# Refining a minibinder against a zinc ribbon protein

The target was a zinc ribbon domain-containing protein from Bacteroidota. Its site was a mostly helical surface mixing aromatic, aliphatic and polar side chains.

Target sequence: MDIEKAKYIINYFSHLLNREEQIAIKHTNSCIIRGDDFDKPQIRNIYLKHGWITEDQEILQLLLNGYDNFQIQVAKRILEQNPDKIFLNNCPECGKLARTPLAKQCRFCGHNWHK

Starting minibinder, 64 residues: DYEKIIEKYPLNNQLKFMAIMHKKFRAQEKAKELGLSKKAQKKISEFFDNLIEKFVKKVQEEQQ

Predicted starting complex, target first:
Amino acid sequence: MDIEKAKYIINYFSHLLNREEQIAIKHTNSCIIRGDDFDKPQIRNIYLKHGWITEDQEILQLLLNGYDNFQIQVAKRILEQNPDKIFLNNCPECGKLARTPLAKQCRFCGHNWHK
Amino acid sequence: DYEKIIEKYPLNNQLKFMAIMHKKFRAQEKAKELGLSKKAQKKISEFFDNLIEKFVKKVQEEQQ
Repeated sequence: MDIEKAKYIINYFSHLLNREEQIAIKHTNSCIIRGDDFDKPQIRNIYLKHGWITEDQEILQLLLNGYDNFQIQVAKRILEQNPDKIFLNNCPECGKLARTPLAKQCRFCGHNWHK
Repeated sequence: DYEKIIEKYPLNNQLKFMAIMHKKFRAQEKAKELGLSKKAQKKISEFFDNLIEKFVKKVQEEQQ
């Protein structure tokens, strides 16, 4: 499982994420966007109420080994538990994963499979 | 409730929604720090609410 495949699965099959995984993803993205703004109580409290950051230590432990590792482990779980629900849009020519489940052209070799 | 709508779409769309909300919250905080009138603060909020609406409608159109 590479990081690009993990990102594809998480982004396009996000309904298969559990609650803790969704919170961990949003928490990380909020921290990337706002940096240290969460030292400010008003901003921190707003994001806590929306569920866009968390103080739950069990959820934060999911991120302990880094965000890339978290994404890979989540995508592995999703694929293992839901193989019949995941569409991997592999290019029929080169076999590499397309950018989206709906893409009709490979971004690597340029092969086109429009109907 | 645009947040509830956007939760049904791919994760990247949800994260972009959160980024617009981040900009809204920063602008509201700055308006209060500068002592802008309540009318000006309302206009700032309406500007971002319109951006949010346009973003959500664009996401809905792109998925058709």

The binder initially met the target mainly through helix 2 and the loop before it. In each round, a script made replacements in the best design so far, called the template. All structures and binding effects were computed, not measured, and may be mistaken.

## Round 1: P10A, L15T, M18L

The binder's loop residue P10 rested on target N11 and Y12. In helix 2, L15 touched target N29, and M18 touched target K26 and W52. The variant was predicted to bind far more weakly and could not be placed reliably. Lost packing was a plausible cause, though no single replacement could be blamed.

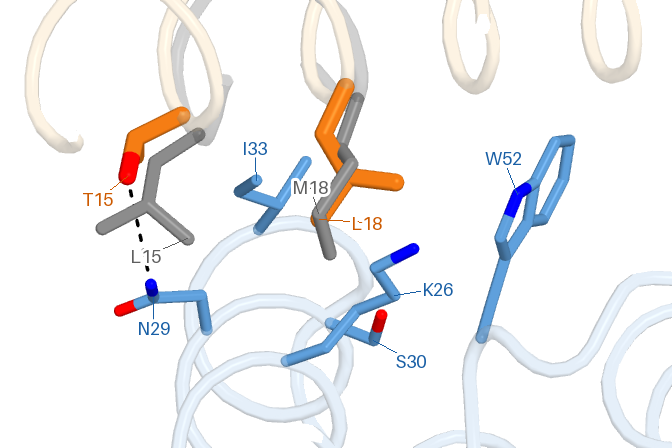
M18L and L15T near target K26, N29 and W52, with old side chains gray, new ones orange and target residues blue. Dashes in these pictures mark polar contacts in a single prediction; some don't hold up in repeat predictions, and the text doesn't count them.

## Round 2: K23A, R26W, Q28E

In binder helix 2, R26 grazed target D37, while K23 and Q28 had no lasting partners. The score was essentially unchanged, and the template stayed. W26 lay against target R34, but binder P10 and N12 lost contact with target N11, so gains and losses may have cancelled.

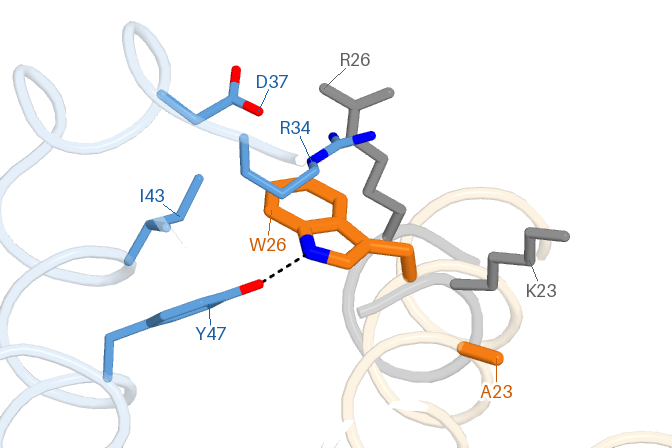
R26W and K23A with target R34, D37, I43 and Y47.

## Round 3: E3D, H22Q, I52L

Binder E3, in helix 1, hydrogen-bonded to target H50 and W52. H22, in helix 2, leaned on target R34 and Y47, while I52, in helix 3, made no consistent contact. Superior by the score, this design became the template.

The binder shifted, and Q22 hydrogen-bonded to target S30 while packing against Y47 and W52. Neither D3 nor L52 engaged the target, making glutamine's amide the likeliest contributor, although this round did not isolate it.

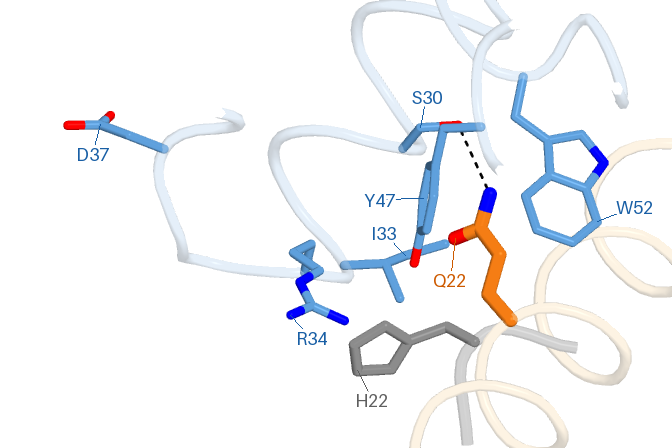
H22Q among target S30, R34, Y47 and W52.

## Round 4: M21E

M21, in binder helix 2, lay against target W52. Predicted binding hardly changed, and the replacement was not kept. E21 touched the same ring, presumably through its methylene groups, suggesting that this contact did not require methionine.

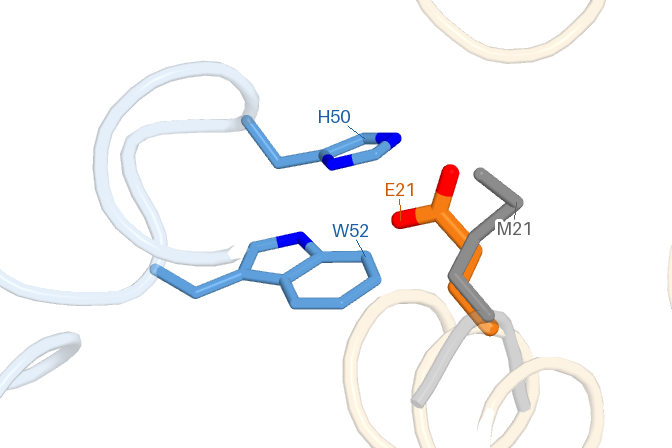
M21E beside target H50 and W52.

## Round 5: L15Q

Binder L15 packed against target I25, K26 and N29. Replacing it made the design far inferior by the score, with no dependable placement on the target. Glutamine is close to leucine in size but has a polar tip, so this patch probably favored a hydrophobic side chain.

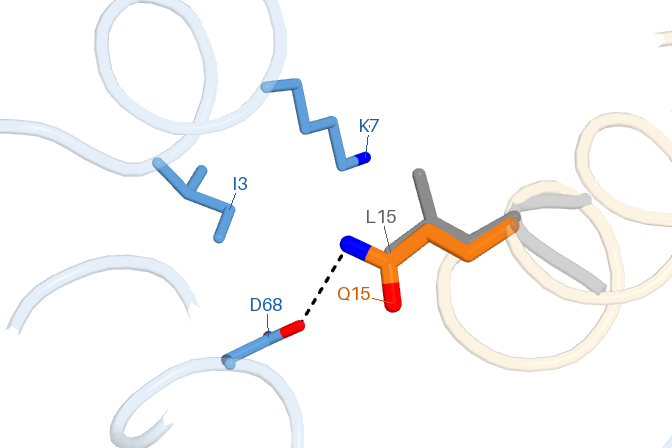
L15Q with target I3, K7 and D68, the old binder overlaid on the new pose.

## Round 6: Q22F

Binder Q22 hydrogen-bonded to target S30 and touched Y47 and W52. With phenylalanine, the design was predicted to bind more weakly. The ring met target I33 and R34 instead, and this packing apparently failed to make up for glutamine's hydrogen bond and fit.

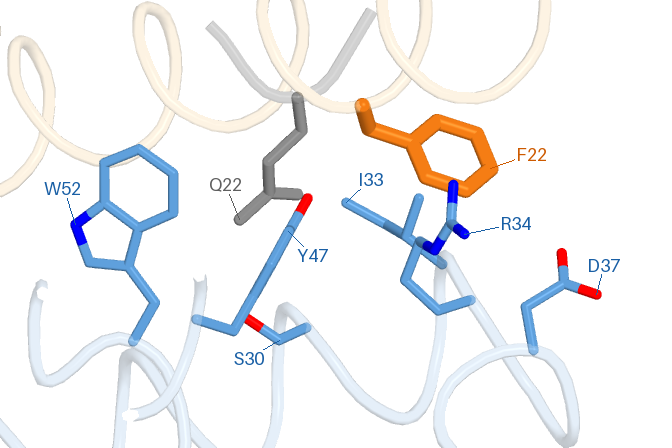
Q22F with target S30, I33, R34 and Y47.

## Round 7: L11D, L15Q, A19W

Along binder helix 2, L11 touched target I25, L15 covered target I25, K26 and N29, and A19 brushed target I33. The result was far inferior by the score, and no credible arrangement emerged. L15Q alone had already done similar harm, leaving the effects of the added charge and bulky ring unresolved.

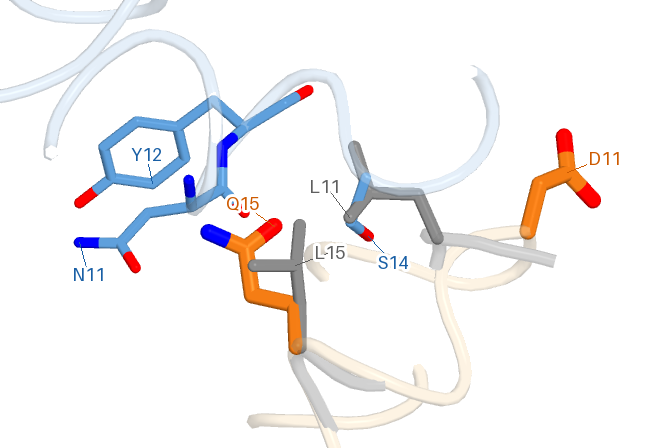
L15Q and L11D with target N11, Y12 and S14, the old binder superimposed on the new pose.

## Round 8: L15S, M21S, Q22V

Binder L15 sat on the patch around target I25, M21 touched target W52, and Q22 bonded to target S30. This variant was predicted to bind much more weakly, and its position was uncertain. All three side chains became shorter and valine lacks a polar group, so both packing and hydrogen bonding probably suffered.

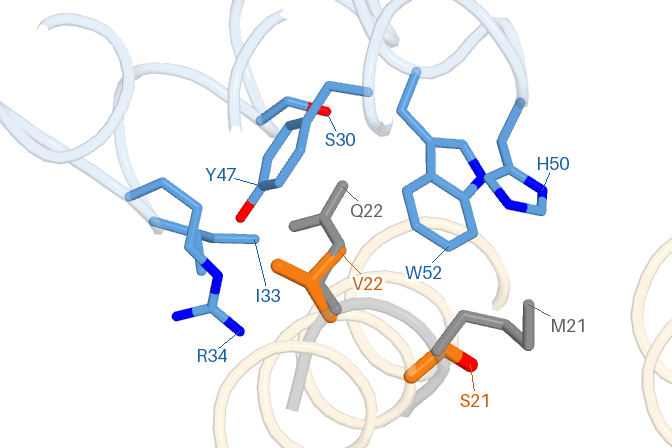
Q22V and M21S near target S30, Y47, H50 and W52.

## Round 9: E7K, M21G, R26F

Binder E7, in helix 1, had no regular partner, and M21 touched target W52. Binder R26 formed a salt bridge with target D36 but lay near the like-charged target R34. The variant was about level by the score and was not adopted.

In a shifted pose, F26 packed against target R34, I46 and Y47, while G21 lost contact. Glycine tends to destabilize helices and may have offset any benefit from the ring.

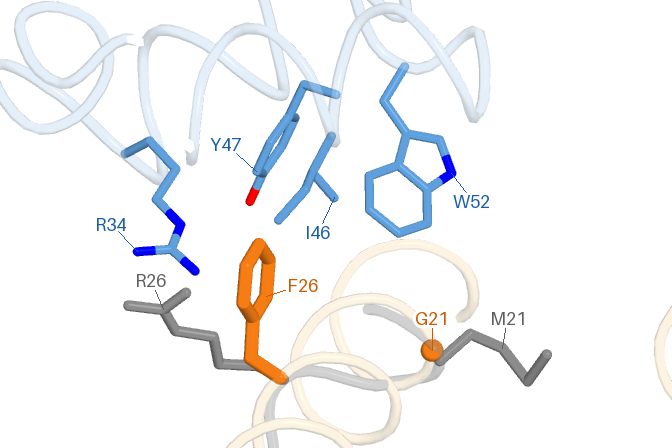
R26F and M21G with target R34, I46, Y47 and W52, the old binder overlaid on the new pose.

## Round 10: F25W, R26Y, E29D

In binder helix 2, F25 touched target I46, while R26 and E29 formed salt bridges with target D36 and R34, respectively. The combination proved inferior by the score.

W25 packed against target I46, H50 and W52 and hydrogen-bonded to H50. Y26 met target I43, and D29 met target I46. Both salt bridges vanished, as did hydrogen bonds from binder N12 and Q14, perhaps outweighing the new packing.

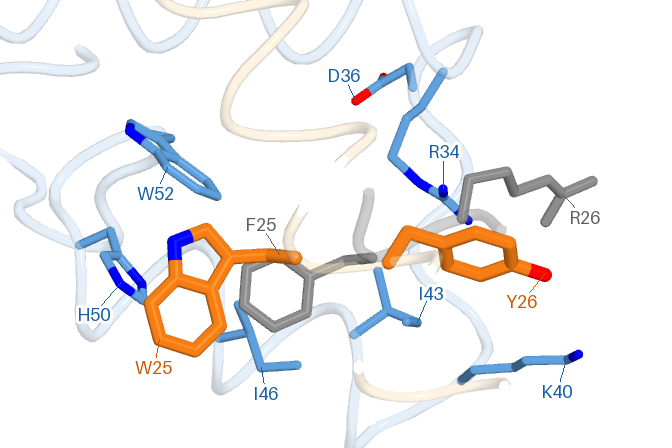
F25W and R26Y with target I43, I46, H50 and W52.

## Round 11: N12Q, Q22M, Q28E

In binder helix 2, N12 hydrogen-bonded to target N11 and Q22 to target S30, while Q28 had no stable contact. The design was predicted to bind far more weakly. M22 spread across target S30, I33, R34, Y47 and W52, but Q12 disengaged. Losing both hydrogen bonds was a possible explanation, though their costs could not be separated.

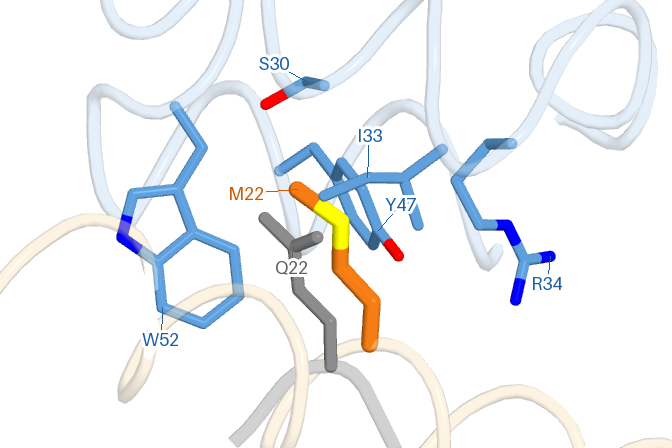
Q22M among target S30, I33, R34, Y47 and W52.

## Round 12: R26M

Binder R26 paired with target D36 while holding its positive charge near target R34. The methionine variant was predicted to bind more tightly and became the template.

M26 settled against target I43 and Y47. Elsewhere, binder P10 gained packing on target N11 and Y12, and binder L11 gained a backbone hydrogen bond with target N11. A neutral, flexible chain probably relieved repulsion while fitting the hydrophobic surface. Aromatic residues here had always come with other replacements, preventing a direct comparison.

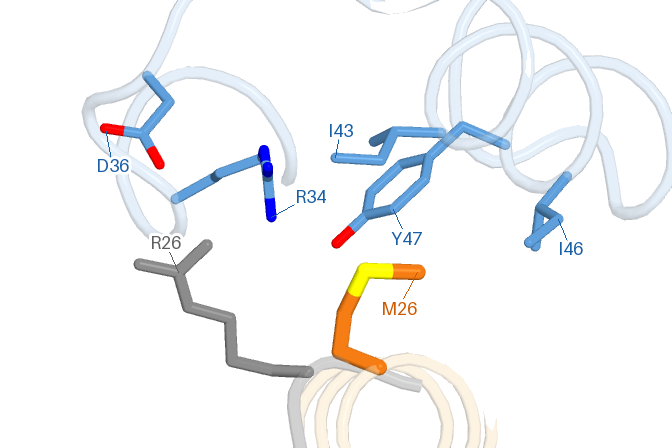
R26M with target R34, D36, I43 and Y47.

## Round 13: Q22H, M26R, L52I

Binder Q22 bonded to target S30, M26 rested on target I43 and Y47, and L52 had no steady partner. Restoring the starting residues left the design far inferior by the score. The binder moved, H22 bonded to target R34, and R26 paired with target D37 while again approaching R34. Renewed repulsion and the lost S30 bond probably both contributed.

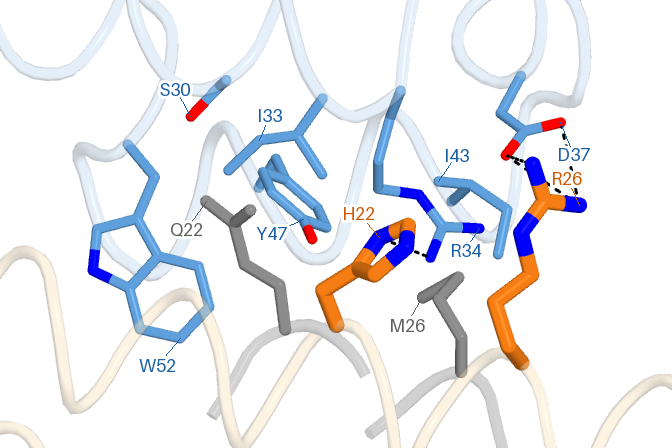
Q22H and M26R with target S30, I33, R34 and D37.

## Round 14: Y2L, K23A, F25V

Binder Y2, in helix 1, and K23 made no persistent contacts, while F25 now touched target H50 and W52. This combination was superior by the score and was carried forward as the template.

The smaller V25 kept both partners, and neither L2 nor A23 engaged the target. The contacts did not explain the gain, and no replacement could be credited individually.

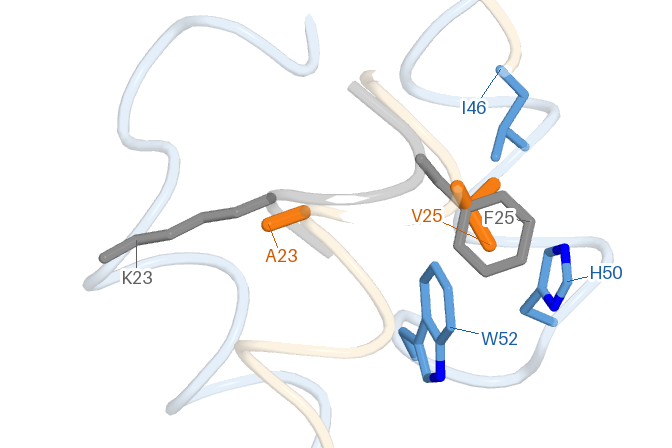
F25V and K23A with target I46, H50 and W52.

## Round 15: L11S

Binder L11 hydrogen-bonded through its backbone to target N11 and packed against target N11, S14 and I25. With serine, the binder was predicted to bind much more weakly and had no well-defined pose. Leucine's hydrophobic bulk may have been needed to position those backbone bonds.

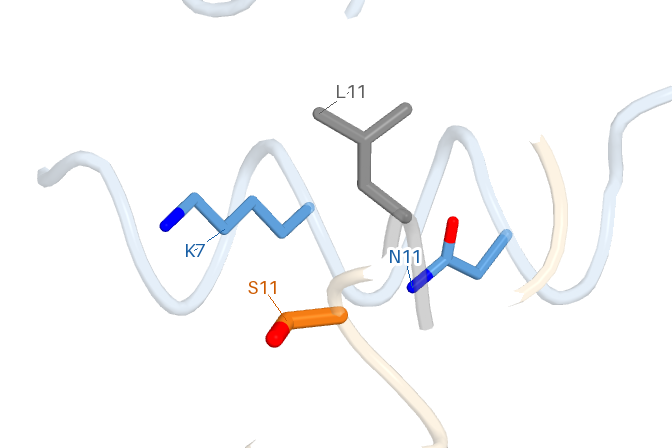
L11S with target K7 and N11, the old binder superimposed on the new pose.

## Round 16: L11M

The template's L11 sat among target N11, S14 and I25. By the score, methionine was far inferior. It preserved the backbone bonds and the packing on target N11 and I25, but lost S14. That modest change hardly explained so large a drop, though it suggested that leucine's branched shape mattered beyond hydrophobicity.

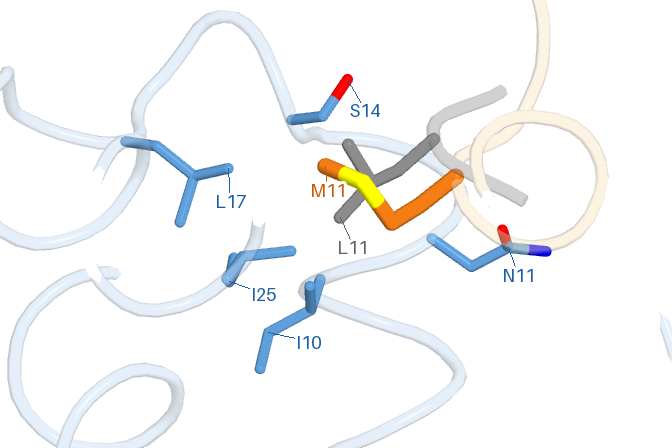
L11M among target I10, N11, S14, L17 and I25.

## Round 17: P10N

Binder P10, just before helix 2, lay against target N11 and Y12. The variant was predicted to bind far more weakly. N10 made no lasting contact, the pose changed, and neighboring L11 lost its backbone bonds to target N11. Proline's rigid ring had probably both supplied packing and shaped the loop.

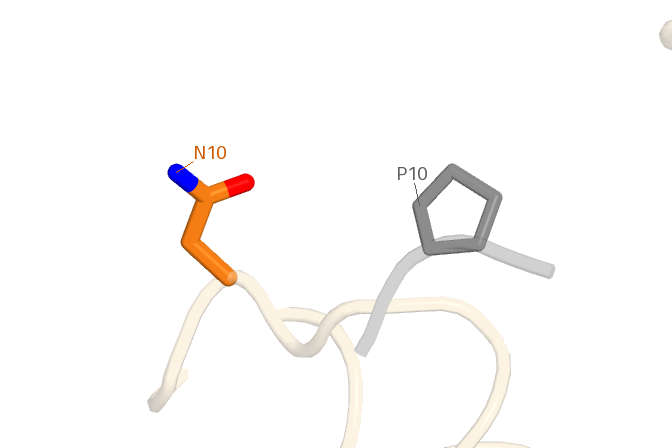
P10N, with the old binder overlaid on the new pose and no target residues drawn.

## Round 18: Q22H

Binder Q22 bonded to target S30 beside Y47 and W52. Histidine was inferior by the score, so the template stood. H22 touched all three residues but hydrogen-bonded to Y47 instead, and binder M26 lost contact with target I46. As with phenylalanine, the result suggested that the S30 bond was hard to substitute.

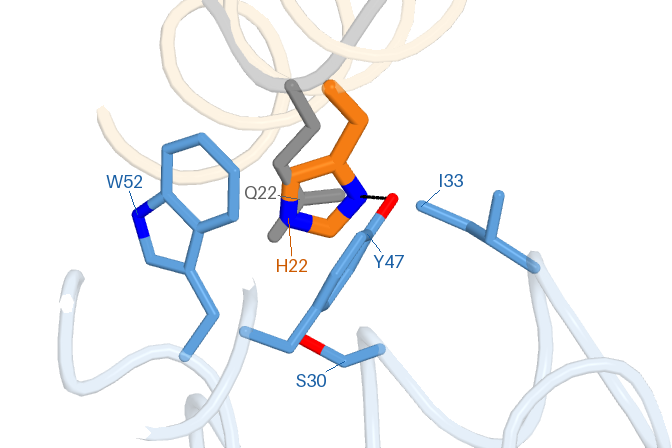
Q22H with target S30, I33, Y47 and W52.

## The best design

The round 14 template was best overall, carrying Y2L, E3D, H22Q, K23A, F25V, R26M and I52L. It was predicted to bind far more tightly than the start, with a confidently modelled interface.

Final sequence: DLDKIIEKYPLNNQLKFMAIMQAKVMAQEKAKELGLSKKAQKKISEFFDNLLEKFVKKVQEEQQ

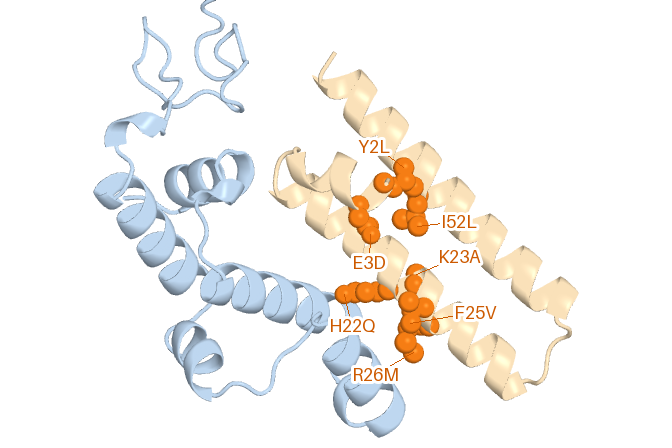
The final complex, with the target pale blue, the binder pale orange and side chains that differ from the start as orange spheres.

## What this target wanted from a binder

At the start of binder helix 2, the predictions favored a rigid P10 against target N11 and Y12, followed by leucines at 11 and 15 around target I25. Binder N12 bonded to target N11 and M18 packed against target K26, N29 and W52, although neither was tested alone.

Farther along, they favored glutamine at binder position 22, bonding to target S30, and neutral, hydrophobic methionine at 26, against target I43, I46 and Y47. Valine sufficed at binder position 25, and position 21 tolerated glutamate.

The predictions argued against polar side chains at binder positions 10, 11 and 15, against even methionine at 11, against aromatic rings at 22, and against a positive charge at 26 beside target R34.